# A nanobody meets an acidic helix

An aspartate sits partway along a helix, with another aspartate one turn away and a glutamate next door. It marks our site on the target, a Lin1244/Lin1753-like N-terminal domain-containing protein from Veillonellaceae.

Here is the target: MGKSIALSCGFMSNLRVRMLKNRMGTDALMIIVSMLCRYDEKSKCIPMSEENIFRAAESANSCEEFVKDVLDEAIMLDIFKSVNLFDDMDGQCVHYNGLIPNKELCTGLWKK

And here is our starting nanobody: DVQLVESGGGLVQPGGSLRLSCAASGRTSSIYRMGWFRQAPGKEREFVVAITRSGRTLDAVSLEGRFTISRDNAKNTVYLQINSLRPEDTAVYYCASLLNYPVTNPADPEGYDYWGQGTLVTVSS

Predicted structure:
């Protein structure tokens, strides 16, 4: 549990993040942060696994369906970029969509 | 498997309105998201709107809110209301569905599992 991520100092003021908060509330921001914490070094993305969805829901005292709704919105707002199911070599997520955060929001996904 | 059948297309005058329907059958309880796309001649399919199981909607910003999706849960049917129709809206409109998980890009046609055959909307002066 020694890994860390680096958020841009402008994270909370970024227009995309503010739009998400306005549309879906502060629980949505907790879900974004929870997903960022699920970065997988081997796949170099945030896997969209059942476990990661469950843990994000748990972290926000919410349900998995709301997490999925938040992630749909986050992709539409370009907070995350999804790796396509048919493009497993690019995302290194063999059987799931992976998420890659927008560089405007996260300056480092893995930091020792 | 899911089957999707679109209806309600036709010829309409500019400034008019039209409501398209997409009836889903089969494994409808597994549907997470349903969406509408359109394809004008010579162009790629373009995202219009989508609705998730919880009722949240996602729409293409470039379409200026003229397209509204709604759902009738009892009929397993989604609707696309198109207002202030313009000649540029002439296209074949497709209904699409995503079953179960995983999360995909809602605006990407490859993010959907099943497709209807399409319904033609023609807007002519």
């Amino acid at each position: 549990m020694g890994k860390s991520i680096a958020l841009s100092c402008g994270f909370m003021s970024n227009l995309r993040v503010r739009m998400l908060k306005n549309r879906m509330g502060t629980d949505a921001l907790m879900i974004i942060v929870s997903m960022l914490c699920r970065y997988d070094e081997k796949s170099k993305c945030i896997p969209m696994s059942e476990e990661n969805i469950f843990r994000a829901a748990e972290s926000a005292n919410s349900c998995e369906e709301f997490v999925k709704d938040v992630l749909d919105e986050a992709i539409m707002l370009d907070i995350f970029k999804s790796v396509n199911l048919f493009d497993d070599m690019d995302g290194q997520c063999v059987h799931y969509n992976g998420l890659i955060p927008n560089k405007e929001l996260c300056t480092g996904l893995w930091k020792k | 498997d899911v089957q999707l059948v679109e209806s309600g297309g036709g010829l309409v005058q500019p400034g008019g309105s039209l409501r398209l329907s997409c009836a889903a059958s089969g494994r409808t309880s597994s549907i997470y998201r349903m969406g509408w796309f359109r394809q004008a001649p010579g162009k790629e399919r373009e995202f219009v709107v989508a609705i998730t199981r919880s009722g949240r909607t996602l729409d293409a910003v470039s379409l200026e809110g003229r397209f509204t999706i709604s759902r009738d849960n009892a009929k397993n049917t989604v609707y696309l209301q198109i207002n202030s129709l313009r000649p540029e809206d002439t296209a074949v409109y497709y209904c699409a569905s995503l079953l179960n998980y995983p999360v995909t890009n809602p605006a990407d046609p490859e993010g959907y599992d099943y497709w209807g055959q399409g319904t033609l909307v023609t807007v002519s002066s």

Residues are numbered sequentially along each chain, without antibody conventions. Every structure and binding change we discuss is computed, with nothing measured at the bench.

Our aspartate is the target's Asp72, which starts out paired with Arg33 in the nanobody's CDR1 loop. CDR2 lies along the same helix, while CDR3 reaches the target's Met48, Met76 and Asn97. Each mutant is made from the best design so far, our working design, and compared with it.

## 1. L58V+Y101N+P102R

We begin with L58V in CDR2 and Y101N+P102R in CDR3, and predicted affinity falls. The binder's Leu58 normally rests against the target's Asp72 and Glu73, Tyr101 meets Lys68, and Pro102 grazes Asn97. The mutant cannot be placed reliably, and we cannot separate the three effects.

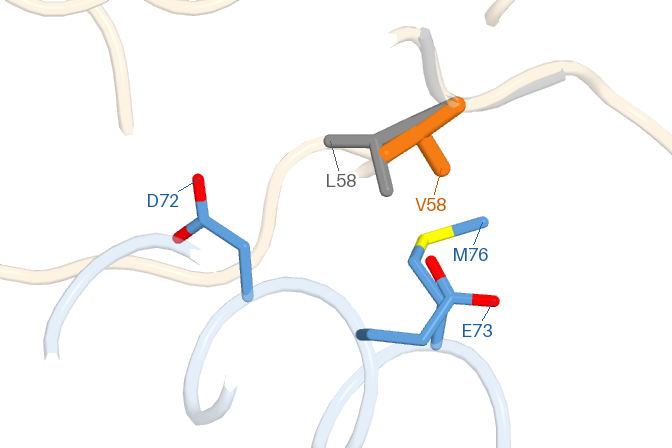
L58V, with the old side chain gray, the new one orange, and target residues Asp72, Glu73 and Met76 blue. Throughout, dashed lines are the polar contacts of just the one model drawn; some don't hold up in repeat predictions, and the text doesn't count them.

## 2. N105R

N105R, in CDR3, scores below the working design. The original asparagine lies against the target's Ile75. A long, charged arginine may fit poorly beside that hydrophobic residue, though its own position is uncertain.

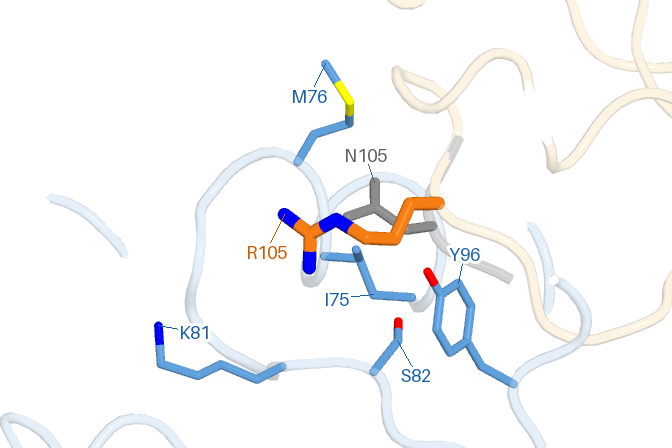
N105R, with target residues including Ile75, Met76 and Lys81.

## 3. R33K+R53N

With R33K+R53N, predicted binding is far weaker. The binder's Arg33 supplies the salt bridge to target Asp72, and Arg53 in CDR2 leans on target Glu65. Lysine keeps the charge but lacks arginine's forked tip, while asparagine gives up charge and reach. Either could matter, and no trustworthy pose emerges.

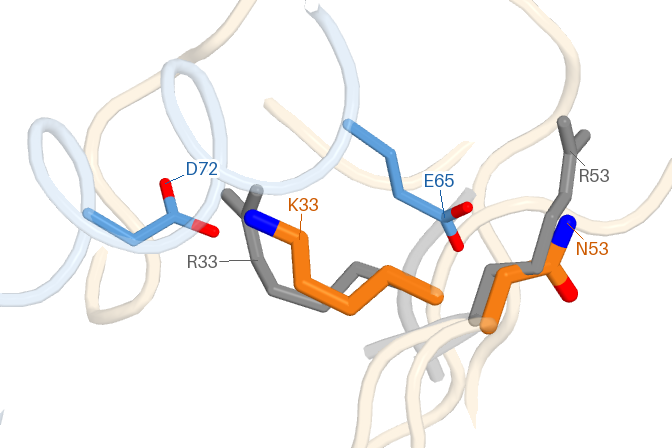
R33K+R53N, with the target's Glu65 and Asp72.

## 4. T52L

T52L, in CDR2, comes out ahead in the prediction. Threonine hydrogen-bonds to the target's Asp69, whereas leucine lies across both Asp69 and Asp72. Elsewhere, binder Ser54 leaves target Glu65, while binder Tyr101 and Val103 gain contact with Glu50 and Lys68, respectively. Covering more of the helix plausibly outweighs the lost bond. We carry Leu52 forward.

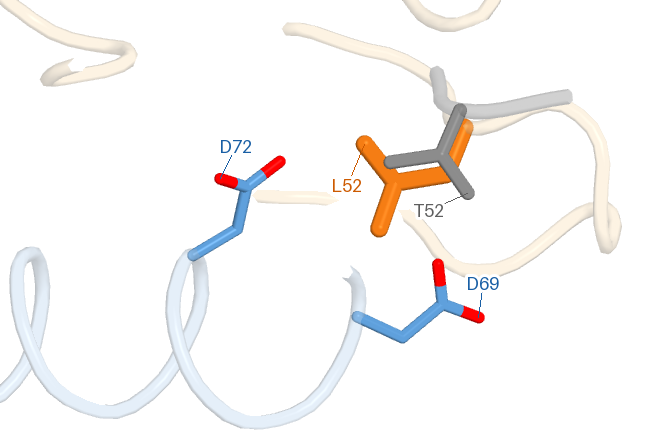
T52L, with the target's Asp69 and Asp72.

## 5. L58F

L58F makes predicted affinity fall sharply. This CDR2 leucine sits against the target's Asp72, Glu73 and Met76. A rigid aromatic ring may be too bulky there, but we have no dependable pose to confirm it.

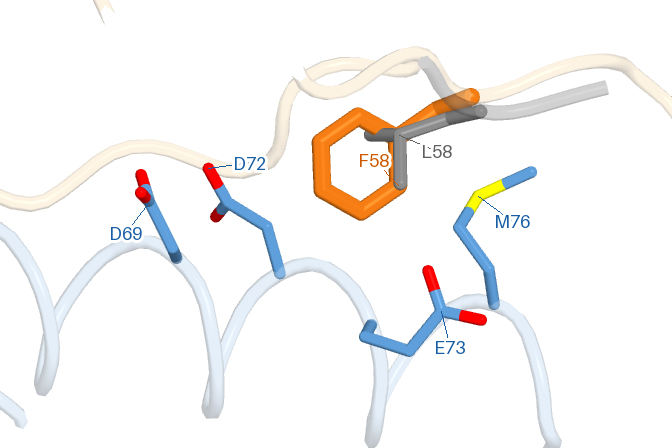
L58F, with the target's Asp69, Asp72, Glu73 and Met76.

## 6. Y32P+R53N+Y101N

Y32P+R53N+Y101N alters all three loops and ranks far worse. In the working design, Tyr32 hydrogen-bonds to the target's helix backbone, Asp69 and Asp72. Arg53 pairs with target Glu65, and Tyr101 bonds to target Glu50. The smaller replacements probably cannot maintain this network, and their placement is unresolved.

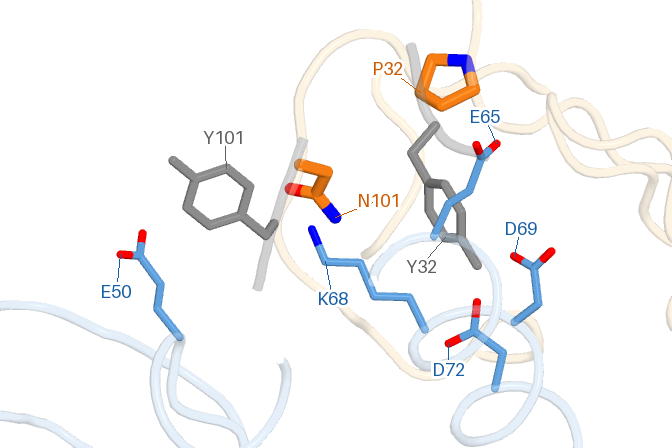
Y32P+Y101N, with the target's Glu50, Glu65, Lys68, Asp69 and Asp72.

## 7. N100D+T104S+N105S

N100D+T104S+N105S, all in CDR3, leaves predicted binding about level. Position 100 loses a faint contact with target Lys68, and 104 moves off target Asn97. Position 105 trades packing against the target's Ile75 and Ser82 for a backbone hydrogen bond to Ser82. Gains and losses may cancel, and we keep the working design.

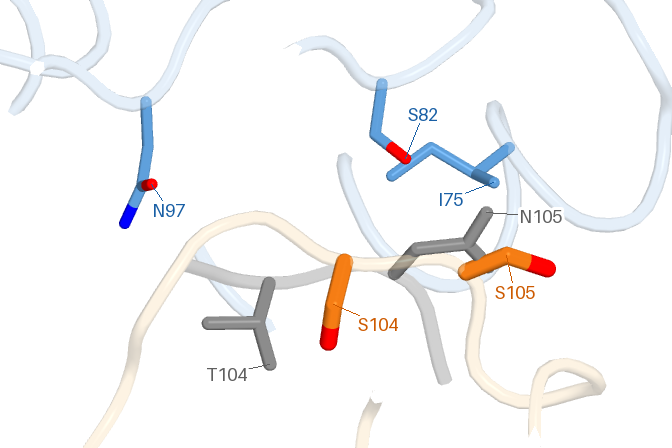
T104S+N105S, with the target's Ile75, Ser82 and Asn97.

## 8. L52R+P102F+V103N

With L52R+P102F+V103N, predicted affinity rises. Where leucine offers only packing, Arg52 forms salt bridges to the target's Asp72 and Glu73, a natural match of charges.

In CDR3, Phe102 settles against target Asn97, where proline only brushes Met48. Asn103 retains valine's contact with target Met48, and exchanges a hydrogen bond to Asn97 for bonds to Ser82 and the Gly98 backbone. We cannot divide the credit here, and all three mutations go forward.

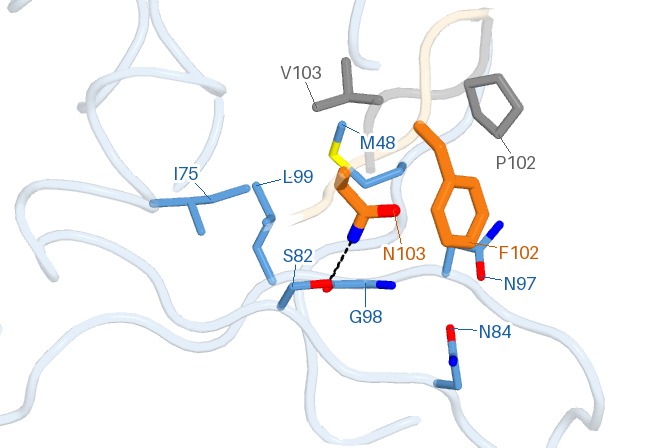
P102F+V103N, with target residues including Met48, Ser82, Asn97 and Gly98.

## 9. R33S+N103P+N105Q

R33S+N103P+N105Q comes out far behind in the prediction. Serine cannot reproduce Arg33's salt bridge to target Asp72, and proline lacks Asn103's hydrogen-bond donors near target Ser82 and Gly98. Glutamine lengthens the side chain beside target Ile75. Without a credible pose, all three remain suspects.

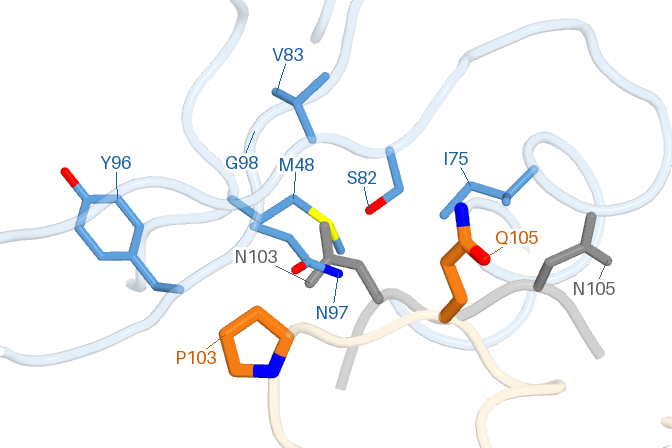
N103P+N105Q, with target residues including Ile75, Ser82, Asn97 and Gly98.

## 10. R53Y+R56M+L58M

R53Y+R56M+L58M, all in CDR2, scores far below the working design. The two arginines form salt bridges to the target's Glu65 and Asp69, and the leucine touches its Glu73 and Met76. The mutant's placement is uncertain, but removing positive charge opposite an acidic helix is a likely cost.

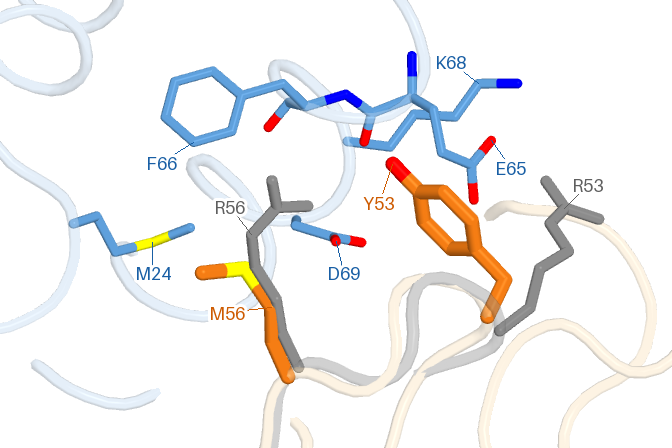
R53Y+R56M laid onto the earlier design's pose, with target residues including Glu65, Phe66 and Asp69.

## 11. Y32S+R52A+S54G

For Y32S+R52A+S54G, predicted binding is much weaker. All three original residues hydrogen-bond to the target's Asp69, and Arg52 also bridges to its Asp72 and Glu73. Trimming them together probably dismantles that cluster, and no convincing arrangement takes its place.

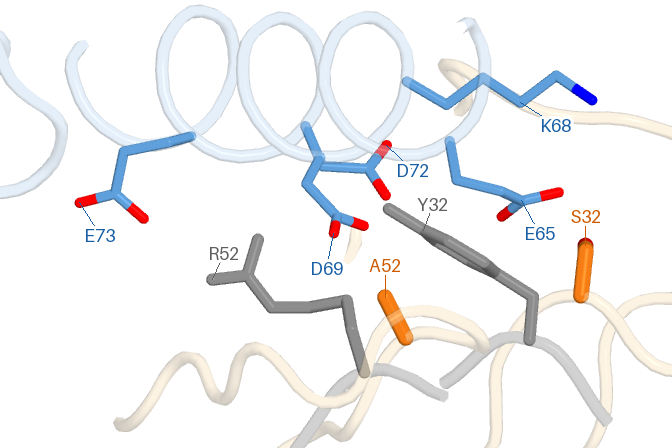
Y32S+R52A, with target residues including Asp69, Asp72 and Glu73.

## 12. F102P+T104G

F102P+T104G, in CDR3, ranks better. Phenylalanine rests on the target's Asn97, whereas the restored proline nestles against its Met48, Lys68 and Asp72 and makes a backbone hydrogen bond to Asn97. Gly104 replaces a loosely engaged threonine and bonds through its backbone to target Ser82. Between them, binder Asn103 gains a bond to target Asn84.

Notice that proline does much more here than in the starting design. Perhaps flexible glycine lets the loop settle differently, though neither mutation is tested alone. Both join the working design.

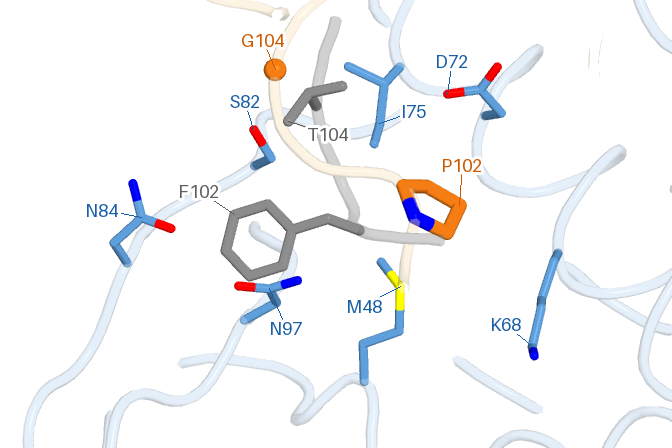
F102P+T104G, with target residues including Met48, Lys68, Ser82 and Asn97.

## 13. P102V+N103S

Predicted affinity falls with P102V+N103S. Valine only skims the target's Asn97, giving up proline's packing and backbone bond. Serine touches the target's Met48 and Asn97 but lacks the bond to Asn84. Contacts gained farther along CDR3 apparently do not compensate.

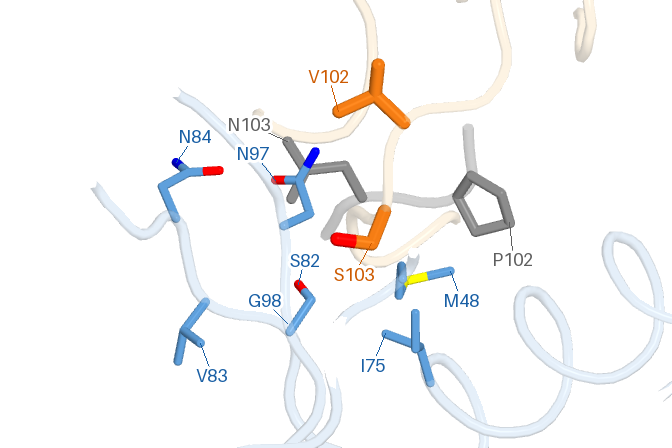
P102V+N103S, with target residues including Met48, Asn84 and Asn97.

## 14. Y32N+R56W

Y32N+R56W ranks far worse. Asn32 hardly reaches the target's helix, losing tyrosine's hydrogen bonds. Trp56 keeps contact with target Met24, but drops arginine's contact with Phe66 and its salt bridge to Asp69. The binder shifts, suggesting that one or both original residues help fix its position.

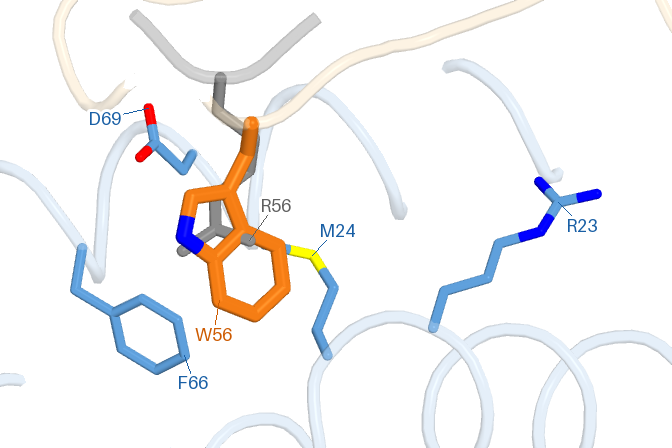
R56W, with the target's Arg23, Met24, Phe66 and Asp69.

## 15. R52H+Y101I+P102H

R52H+Y101I+P102H comes out behind in the prediction. His52 hydrogen-bonds to target Asp72, but arginine's salt bridges disappear. Ile101 meets the target's Glu65 and Lys68, leaving the hydrophobic Met48 and Ile53 that tyrosine covers. His102 replaces proline's broad contact with a glancing one at target Lys68. Any of these losses could contribute.

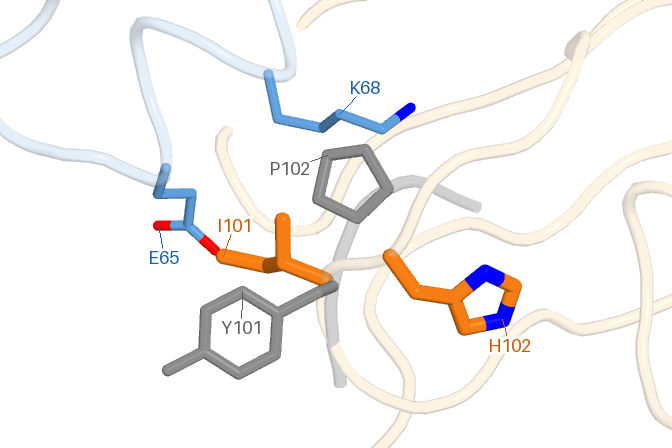
Y101I+P102H, with the old binder laid onto the new pose beside the target's Glu65 and Lys68.

## 16. N103Y+N105S

N103Y+N105S scores about the same as the working design. Tyr103 preserves the hydrogen bond to target Asn84 and lies along Ser82 to Asn84 instead of against Asn97. Position 105 stays at the fringe of the target's Ile75 and Met76. This stretch of CDR3 seems to allow some variety, but neither mutation is kept.

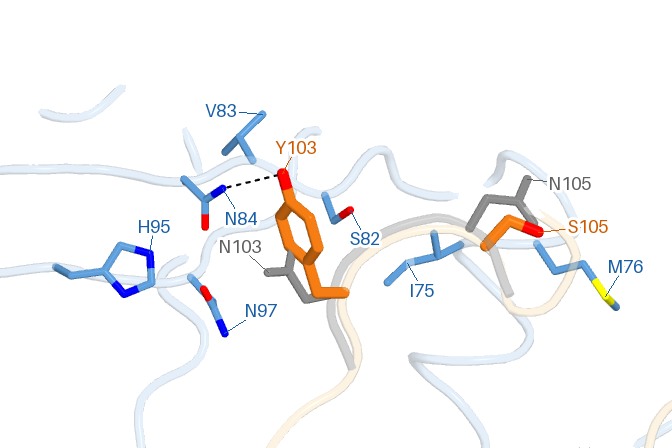
N103Y+N105S, with target residues including Ile75, Ser82, Val83 and Asn84.

## 17. R52L

With R52L alone, predicted binding is weaker. Leucine still touches the target's Asp69, but the salt bridges to Asp72 and Glu73 vanish, and CDR3 loses hydrogen bonds to target Asn84 and Asn97. This isolates position 52: leucine ranks above threonine earlier and below arginine here, consistent with reach helping and positive charge helping further.

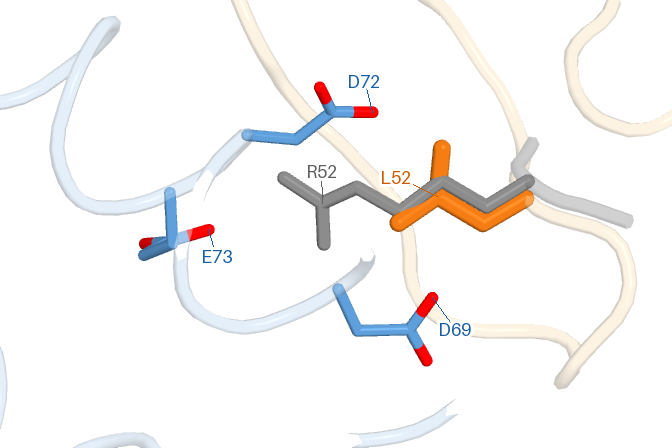
R52L, with the target's Asp69, Asp72 and Glu73.

## What this target wants

The best design overall is mutant 12, which differs from the start by T52R+V103N+T104G. It ranks far better than the start, and its interface is predicted with confidence.

Here is its sequence: DVQLVESGGGLVQPGGSLRLSCAASGRTSSIYRMGWFRQAPGKEREFVVAIRRSGRTLDAVSLEGRFTISRDNAKNTVYLQINSLRPEDTAVYYCASLLNYPNGNPADPEGYDYWGQGTLVTVSS

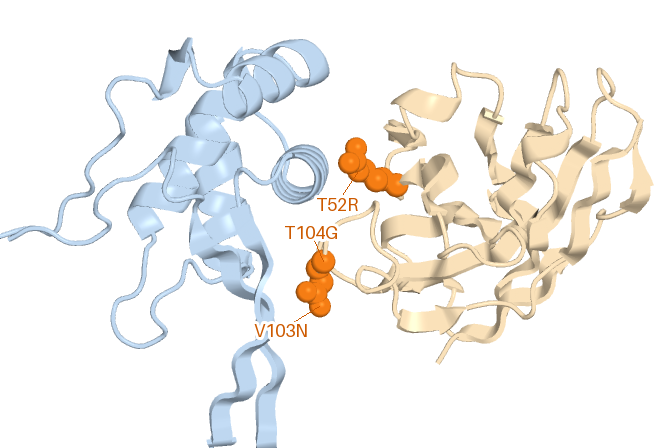
The whole final complex, with the target pale blue, the binder pale orange, and side chains that differ from the start as orange spheres.

The predictions favor long, positive side chains facing the acidic helix. The binder's Arg52, bridging target Asp72 and Glu73, is the clearest case. Its Arg33, Arg53 and Arg56 pair with Asp72, Glu65 and Asp69, respectively, while its Tyr32 and Ser54 add hydrogen bonds to Asp69. Support for these five comes only from combined mutations.

In CDR3, the predictions favor an aromatic Tyr101 over the target's Met48 and Ile53, followed by a compact Pro102. Next come a side chain at 103 that can hydrogen-bond to target Asn84, and a glycine at 104 whose backbone meets target Ser82.

They also favor keeping leucine at binder position 58, beside target Met76. They disfavor phenylalanine there, arginine at 105, and combinations that shrink Tyr32 or strip arginines from the face that meets the helix.